Scientist: The target is holo-[acyl-carrier-protein] synthase: MKIVAHGIDLVELGRIAEVLERHGERFLDRVFTQREQADAAGVKRRVEKLAGRFAAKEAVLKLIGTGWRGKIAWTDIEVVNGEMGEPVVNVSGEVKRIADEMGVEQMTLSITHTAELAMASVVALRGVE

The starting minibinder is: MTKEEFIKEIKEEVMEQIDRYLASVAAAGLDDPDELARNKRKHRTALFFLADAVEKKVDKILQ

A model of the two together, with the target as the first chain:
């Protein structure tokens, strides 16, 4: 495997909290899959969880280099919990099409946060012949 | 690029984004100088944890 691309994004928790309070389910439905919403609903630090997922989606967008354009939907990027509880990113739709064109075979996701910021890093890898 | 060069680039990009965030806080007058310094240290510590996590995951895949 070798590294072929990466993306990094930082998201203010306060901004997520504000959008969630103002728009509620409309914001959730536009940006997060039903699975992501369900995962966050039972979490004590809901805003923190959502901000981390949002930062991960932005990091993937930066990684593919196209910006939020055309056929890309926020829900084309989904963050789920892996078997050990770690965040895992999966892509679909237009995002997957672009990633496939880049030769991406695997993405790794890392998330950390402070009280003010969520930070996400996504690394794209491909096989070496 | 080498793994070491890649991790360095990640650290530089995250630090740049942290610095932009802290500049916006300072410009808005939200924190005094002592609070800004504590904020900077806290976010630099979080950067270290992020970079370490990235390196461990990349190491695991590249082995």
């Amino acid at each position: 495997m070798k590294i072929v691309a990466h993306g990094i994004d930082l998201v203010e928790l306060g901004r997520i909290a504000e959008v969630l309070e103002r728009h509620g389910e409309r914001f959730l439905d536009r940006v997060f899959t039903q699975r992501e919403q369900a995962d966050a609903a039972g979490v004590k630090r809901r805003v923190e969880k959502l901000a981390g997922r949002f930062a991960a989606k932005e990091a993937v967008l930066k990684l593919i280099g196209t910006g939020w354009r055309g056929k890309i939907a926020w829900t084309d990027i989904e963050v789920v919990n892996g078997e050990m509880g770690e965040p895992v990113v999966n892509v679909s739709g237009e995002v997957k099409r672009i990633a496939d064109e880049m030769g991406v075979e695997q993405m790794t996701l890392s998330i950390t946060h402070t009280a003010e910021l969520a930070m996400a890093s996504v690394v794209a890898l491909r096989g070496v012949e | 690029m080498t793994k070491e060069e890649f991790i360095k680039e990640i650290k530089e990009e995250v630090m740049e984004q942290i610095d932009r965030y802290l500049a916006s806080v300072a410009a808005a007058g939200l924190d005094d100088p002592d609070e800004l310094a504590r904020n900077k240290r806290k976010h630099r510590t979080a950067l270290f944890f992020l970079a370490d996590a990235v390196e461990k995951k990349v190491d695991k895949i590249l082995q």

All structures and binding outcomes here are predictions, with no experiments behind them.

How does changing binder Asn39 to Leu affect affinity? This helix 2 residue only grazes target Glu116.

Colleague: Predicted affinity increases greatly, making this the running best. Leu39 also just grazes Glu116, so contacts don't explain the gain. Leucine favors helices more than asparagine does and may steady helix 2.

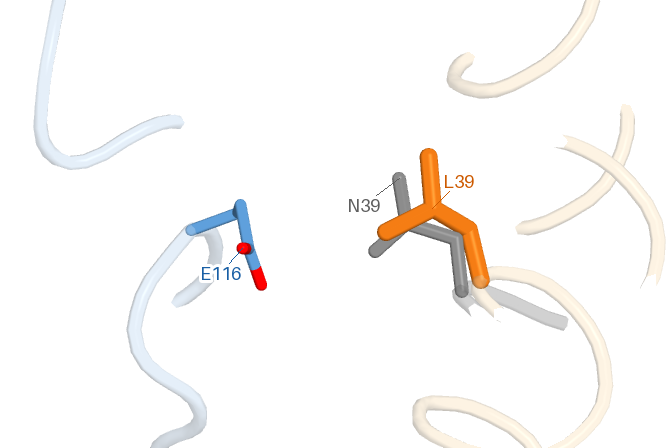
Binder Asn39 to Leu beside target Glu116, with the old side chain gray, the new one orange and target residues blue. These views use one predicted model apiece and draw its polar contacts as dashes; some don't hold up in repeat predictions, and the text doesn't count them.

Scientist: Binder Leu50, in helix 2, rests on target Ser110, Ile111, Thr112 and Ser121. Could Leu50 to Met weaken the interaction?

Colleague: Yes, it is predicted to weaken it greatly, so Leu50 stays. Methionine additionally reaches target Met119 and Ala120, while binder His43 and Ala46 lose Met119, and binder Val14 trades target Leu10 for Met119. In these surroundings, the longer side chain may disturb its neighbors' packing.

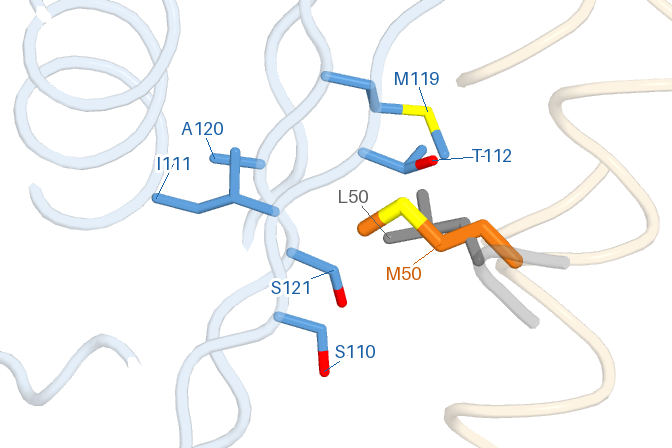
Binder Leu50 to Met with target Ser110 through Thr112 and Met119 through Ser121.

Scientist: Is binder Val14 to Gly with Phe48 to Asp a downgrade? Val14, in helix 1, contacts target Ile8 and Leu10, while Phe48, in helix 2, has no lasting target contact.

Colleague: No, it is a predicted upgrade, and both substitutions carry forward. Gly14 hardly reaches the target, and Asp48 stays off it. Binder Ile18 shifts from target Met119 to Leu10, binder Leu50 gains Met119, and binder Glu9 hydrogen-bonds to target His6, though binder Ile10 loosens from Ile8. The helices may settle differently, but neither substitution can be credited alone.

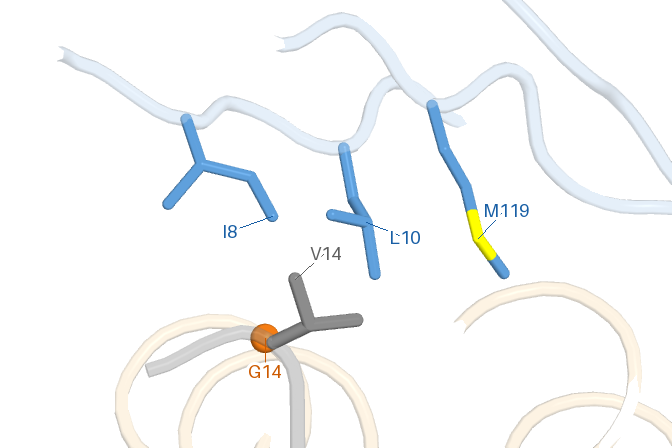
Binder Val14 to Gly near target Ile8, Leu10 and Met119.

Scientist: What does binder Ala53 to Pro mean for target engagement? The alanine sits in helix 2, lightly touching target Ser110.

Colleague: Much weaker engagement is expected, so Ala53 stays. Proline touches Ser110 just as lightly, and binder Met1 and Leu50 even gain contacts. The likely cost is structural, since proline lacks the backbone amide hydrogen that a helix relies on.

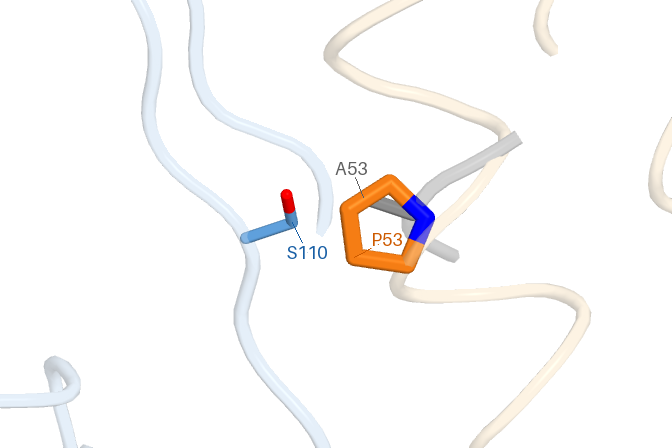
Binder Ala53 to Pro beside target Ser110.

Scientist: Binder Lys57, in helix 2, hydrogen-bonds to the backbone of target Leu109. Is Lys57 to Ala better, worse or equivalent?

Colleague: Equivalent in the predictions, and the running best stands. Ala57 loses that bond and merely brushes target Thr108, and binder His43 loses a hydrogen bond to target Glu116. Neither bond seems essential, perhaps because water can replace them.

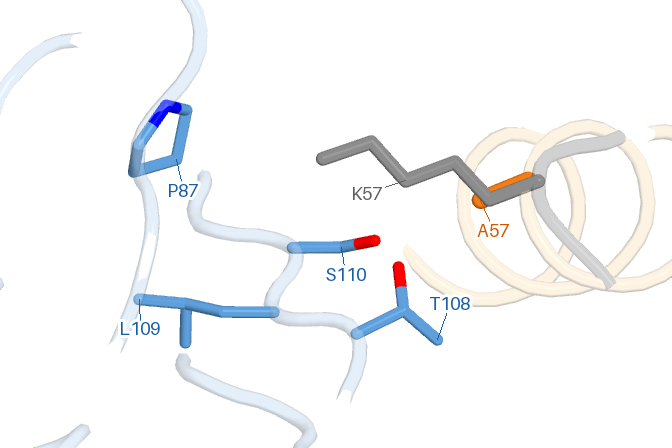
Binder Lys57 to Ala with target Pro87, Thr108, Leu109 and Ser110.

Scientist: How does binder Leu39 to Pro affect recognition, given that the leucine only skims target Glu116?

Colleague: Predicted recognition suffers, so Leu39 remains. Pro39 has no stable target contact, and binder His43 again loses its bond to Glu116. That loss is tolerated in the previous candidate, so disruption of helix 2 is the likelier cause.

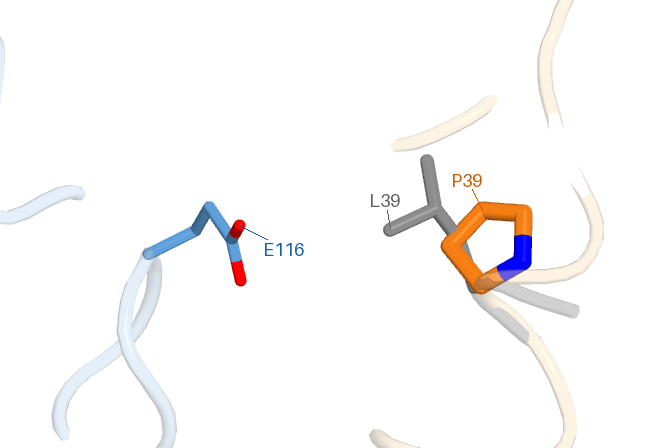
Binder Leu39 to Pro near target Glu116.

Scientist: Binder Val54, in helix 2, lightly touches target Ser110, Ser121 and Val123. What does Val54 to Tyr do to affinity?

Colleague: Computed affinity decreases sharply, and valine stays. Tyr54 packs against those residues and hydrogen-bonds to the backbone of target Thr108, Leu109 and Ser121. However, binder Val58 loses target Ile3 and Val123. The bulky ring may prop the helix away from that hydrophobic patch.

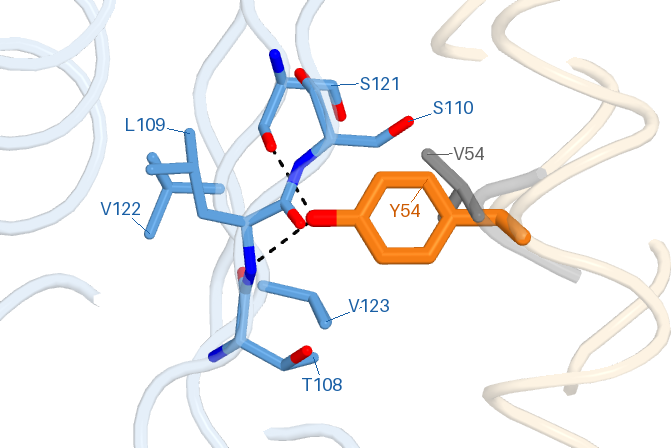
Binder Val54 to Tyr with target Thr108 through Ser110 and Ser121 through Val123.

Scientist: Could binder Glu9 to Val with Lys42 to Glu weaken the interaction? Glu9, in helix 1, hydrogen-bonds to target His6. Lys42, in helix 2, lies against target Thr114 and forms a salt bridge with Glu116.

Colleague: Unlikely; it is predicted to stay similar, and neither is kept. Val9 packs against His6, whose hydrogen bond passes to binder Glu13. Glu42 faces the like charge of Glu116, so either the salt bridge matters little or the other substitution compensates.

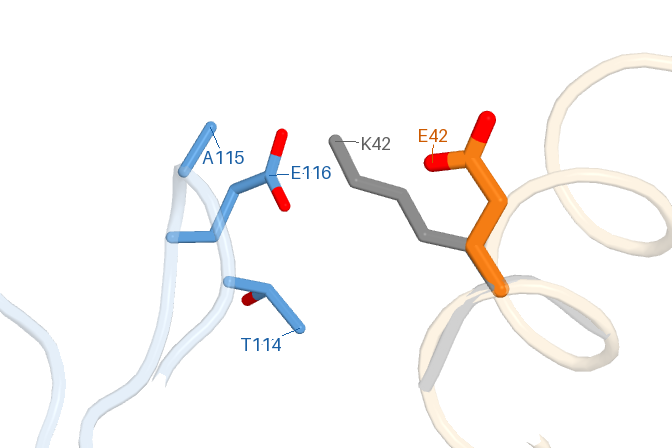
Binder Lys42 to Glu near target Thr114, Ala115 and Glu116.

Scientist: Binder Phe49, in helix 2, just reaches target Thr112. Is Phe49 to Tyr a downgrade from the running best?

Colleague: No, it is modelled as a lateral move, and Phe49 stays. Tyrosine sits more fully against Thr112, but its hydroxyl gains no hydrogen bond to the target, which may be why it adds little.

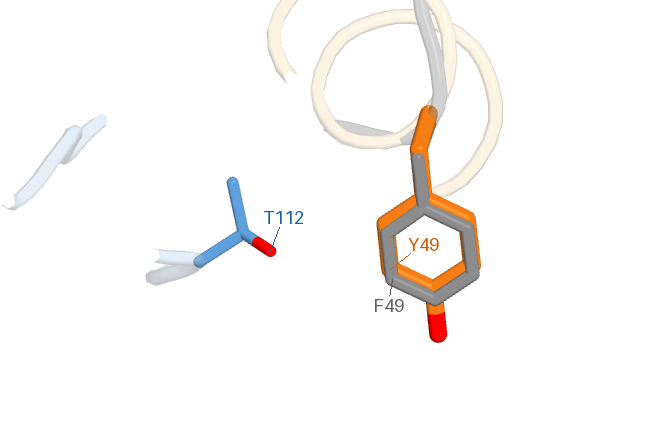
Binder Phe49 to Tyr beside target Thr112.

Scientist: Binder Phe6, in helix 1, packs against target Ile3, His6 and Val123. What follows for engagement from Phe6 to Leu?

Colleague: Stronger engagement is predicted, and this candidate becomes the running best. Leu6 keeps the same partners, and binder Met1 gains a backbone-to-backbone hydrogen bond with target Ile3. The smaller hydrophobic side chain may let the binder's amino terminus settle against that strand.

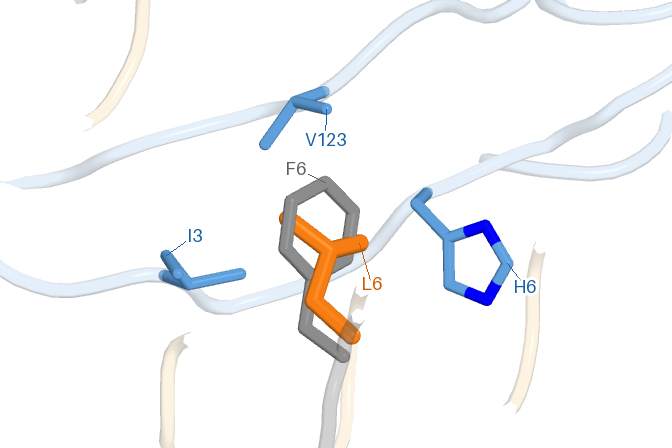
Binder Phe6 to Leu with target Ile3, His6 and Val123.

Scientist: In binder helix 2, Ala46 contacts target Met119 and Ala53 grazes target Ser110. Is Ala46 to Val with Ala53 to Leu better, worse or equivalent?

Colleague: Equivalent, as computed, so both alanines remain. Val46 adds target Thr112 and Thr114, while Leu53 only brushes target Ser110 and Ile111. There seems to be room for more bulk, but these largely polar partners may offer little hydrophobic reward.

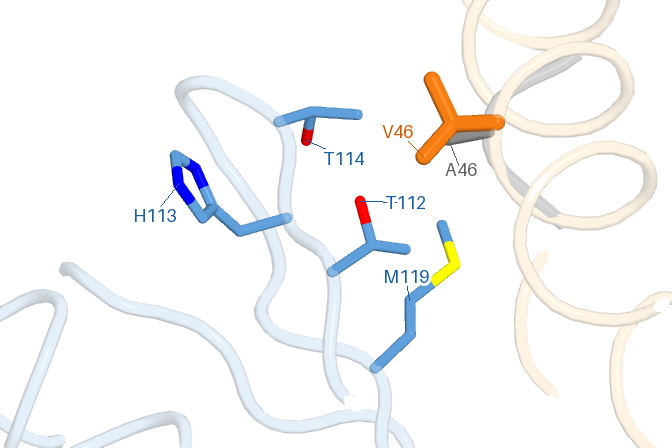
Binder Ala46 to Val with target Thr112, His113, Thr114 and Met119.

Scientist: How does recognition respond to binder Val54 to Ile with Ile61 to Tyr? Val54 skims target Ser110, Ser121 and Val123, and Ile61, late in helix 2, rests on target Met1, Gln106 and Leu125.

Colleague: Predicted recognition looks essentially the same, and neither is retained. Ile54 packs more fully and reaches target Thr108 and Leu109. Tyr61 hydrogen-bonds to Gln106 and, backbone to backbone, to target Met1, which binder Leu62 no longer contacts. Gains and losses may cancel.

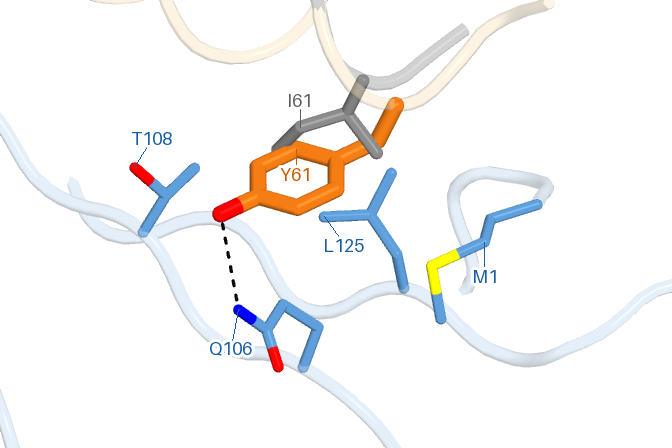
Binder Ile61 to Tyr with target Met1, Gln106, Thr108 and Leu125.

Scientist: What happens to affinity with binder Ile10 to Tyr and Leu47 to Trp? Ile10, in helix 1, lightly touches target His6, Ile8 and Ser121, and Leu47, in helix 2, grazes target Ile8 and Met119.

Colleague: Predicted affinity falls steeply, and both are dropped. Tyr10 hydrogen-bonds to Ser121, and Trp47 presses on target Ile8, Leu10 and Met119. Meanwhile, binder Gln17 loses its bond to the Ile8 backbone and binder Leu50 loses Ser121. The rings probably crowd the interface, though either could be responsible.

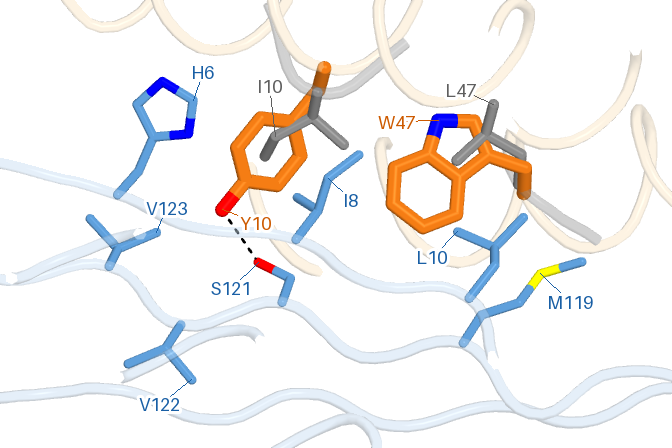
Binder Ile10 to Tyr and Leu47 to Trp with target His6, Ile8, Leu10, Met119 and Ser121.

Scientist: Could binder Leu39 to Met with Leu50 to Met weaken the interaction? Leu39 skims target Glu116, and Leu50 now covers target Ser110, Ile111, Thr112, Met119 and Ser121.

Colleague: Unlikely; the modelled interaction stays similar, and both leucines remain. Met39 makes no lasting target contact but suits a helix, and Met50 adds target Ile8 and Ala120. The earlier penalty for Met50 thus seems to depend on context. Binder Gly14 may leave it more room, although other positions differ too.

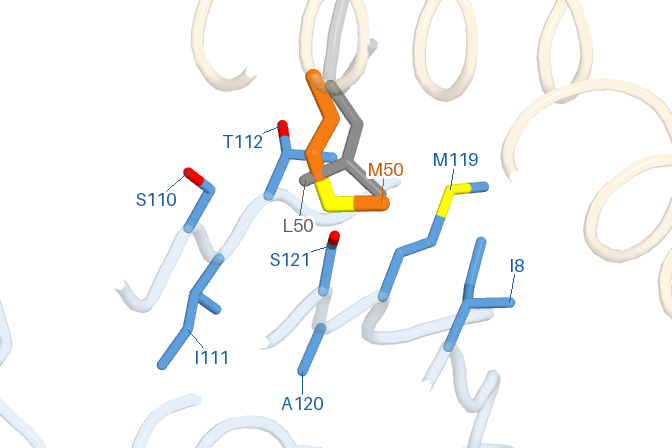
Binder Leu50 to Met with target Ile8, Ser110 through Thr112 and Met119 through Ser121.

Scientist: Binder His43, in helix 2, hydrogen-bonds to target Thr114 and lies against Glu116 and Leu117. Should His43 to Leu count as a downgrade?

Colleague: No, it is a lateral move in the predictions, and His43 stays. Leu43 contacts target Thr114, Leu117 and Met119, so hydrophobic packing may make up for the lost hydrogen bond.

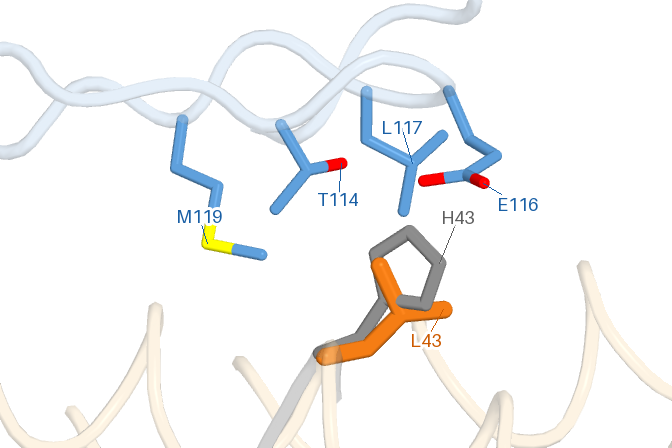
Binder His43 to Leu with target Thr114, Glu116, Leu117 and Met119.

Scientist: What do you expect for engagement from binder Lys42 to His with Leu62 to Phe? Lys42 touches target Thr114 and pairs with Glu116, while Leu62, at the end of helix 2, touches target Met1.

Colleague: No change is expected, and neither carries forward. His42 keeps Thr114 without the salt bridge. Phe62 adds target Ile3 and Leu125, but binder Val58 loses target Ile3 and Val123, so the ring may simply redistribute the packing.

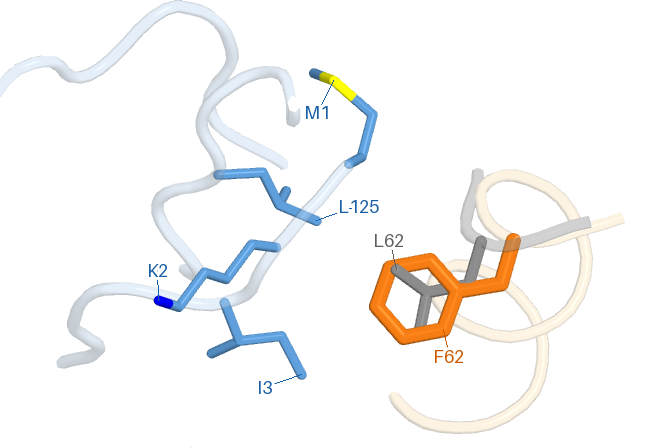
Binder Leu62 to Phe with target Met1, Lys2, Ile3 and Leu125.

Scientist: Is binder Val54 to Ile alone better, worse or equivalent? The valine still only brushes target Ser110, Ser121 and Val123.

Colleague: It is predicted to be equivalent, so Val54 remains. Ile54 packs against those residues plus target Thr108 and Leu109, with a backbone hydrogen bond to Ser110. The site apparently accepts modest growth without rewarding it, whereas tyrosine seems too large.

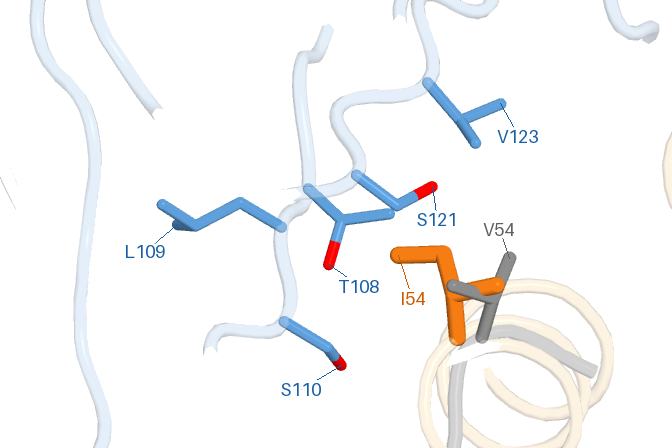
Binder Val54 to Ile with target Thr108, Leu109, Ser110, Ser121 and Val123.

Scientist: Binder Ser24, in helix 1, scarcely reaches target Glu12. How does Ser24 to Phe affect recognition?

Colleague: Computed recognition is essentially unchanged, and Ser24 stays. The ring also just grazes Glu12, which suggests an edge position with little hydrophobic surface to cover.

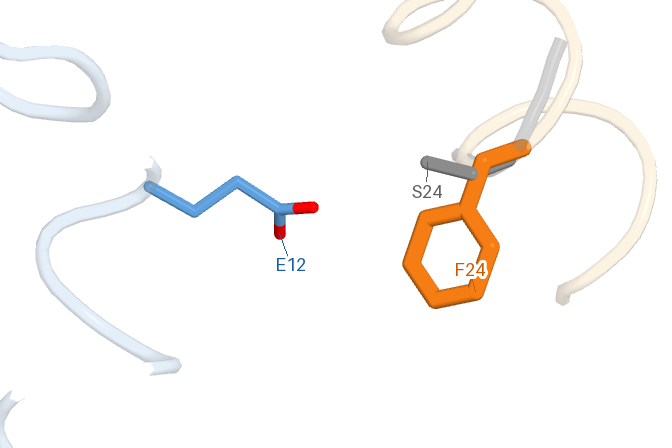
Binder Ser24 to Phe near target Glu12.

Scientist: Which candidate is best overall?

Colleague: The one combining Phe6 to Leu, Val14 to Gly, Asn39 to Leu and Phe48 to Asp. It ranks far above the start, and its interface is predicted with confidence. Its sequence is: MTKEELIKEIKEEGMEQIDRYLASVAAAGLDDPDELARLKRKHRTALDFLADAVEKKVDKILQ

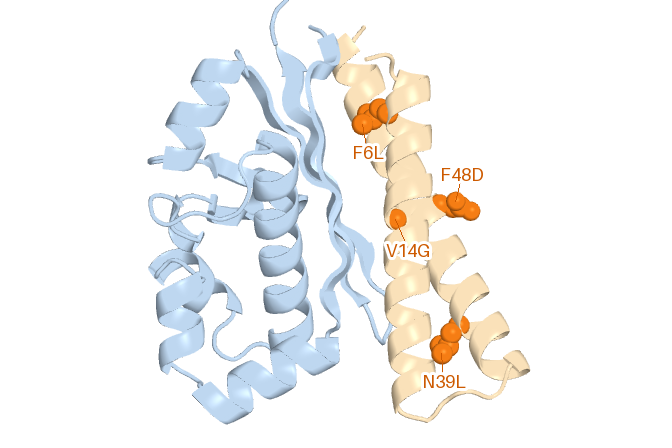
The final complex, with the target pale blue, the binder pale orange and side chains that differ from the start as orange spheres.

Scientist: What does this target want from a binder?

Colleague: The predictions favor two helices laying moderately sized hydrophobic side chains across the target's strands. Binder Leu6 and Val58 cover target Ile3 and Val123, with leucine preferred to phenylalanine at position 6. Binder Leu50 spans the strands carrying target Ser110 and Met119, and is a safer choice than methionine. Binder Ile61 and Leu62 cover target Met1, and binder Gln17 offers a polar amide to the backbone of target Ile8 and Leu10, though no candidate tests it directly.

Within the binder, the predictions also favor a helix-forming residue such as leucine at 39, and Gly14 together with Asp48. Position 43 accepts histidine or leucine, position 54 accepts valine or isoleucine, and the polar contacts of Lys42 and Lys57 appear replaceable. They disfavor proline at 39 or 53, tyrosine at 54, and large rings at 10 and 47 together. Extra contacts are not expected to help when they displace existing packing.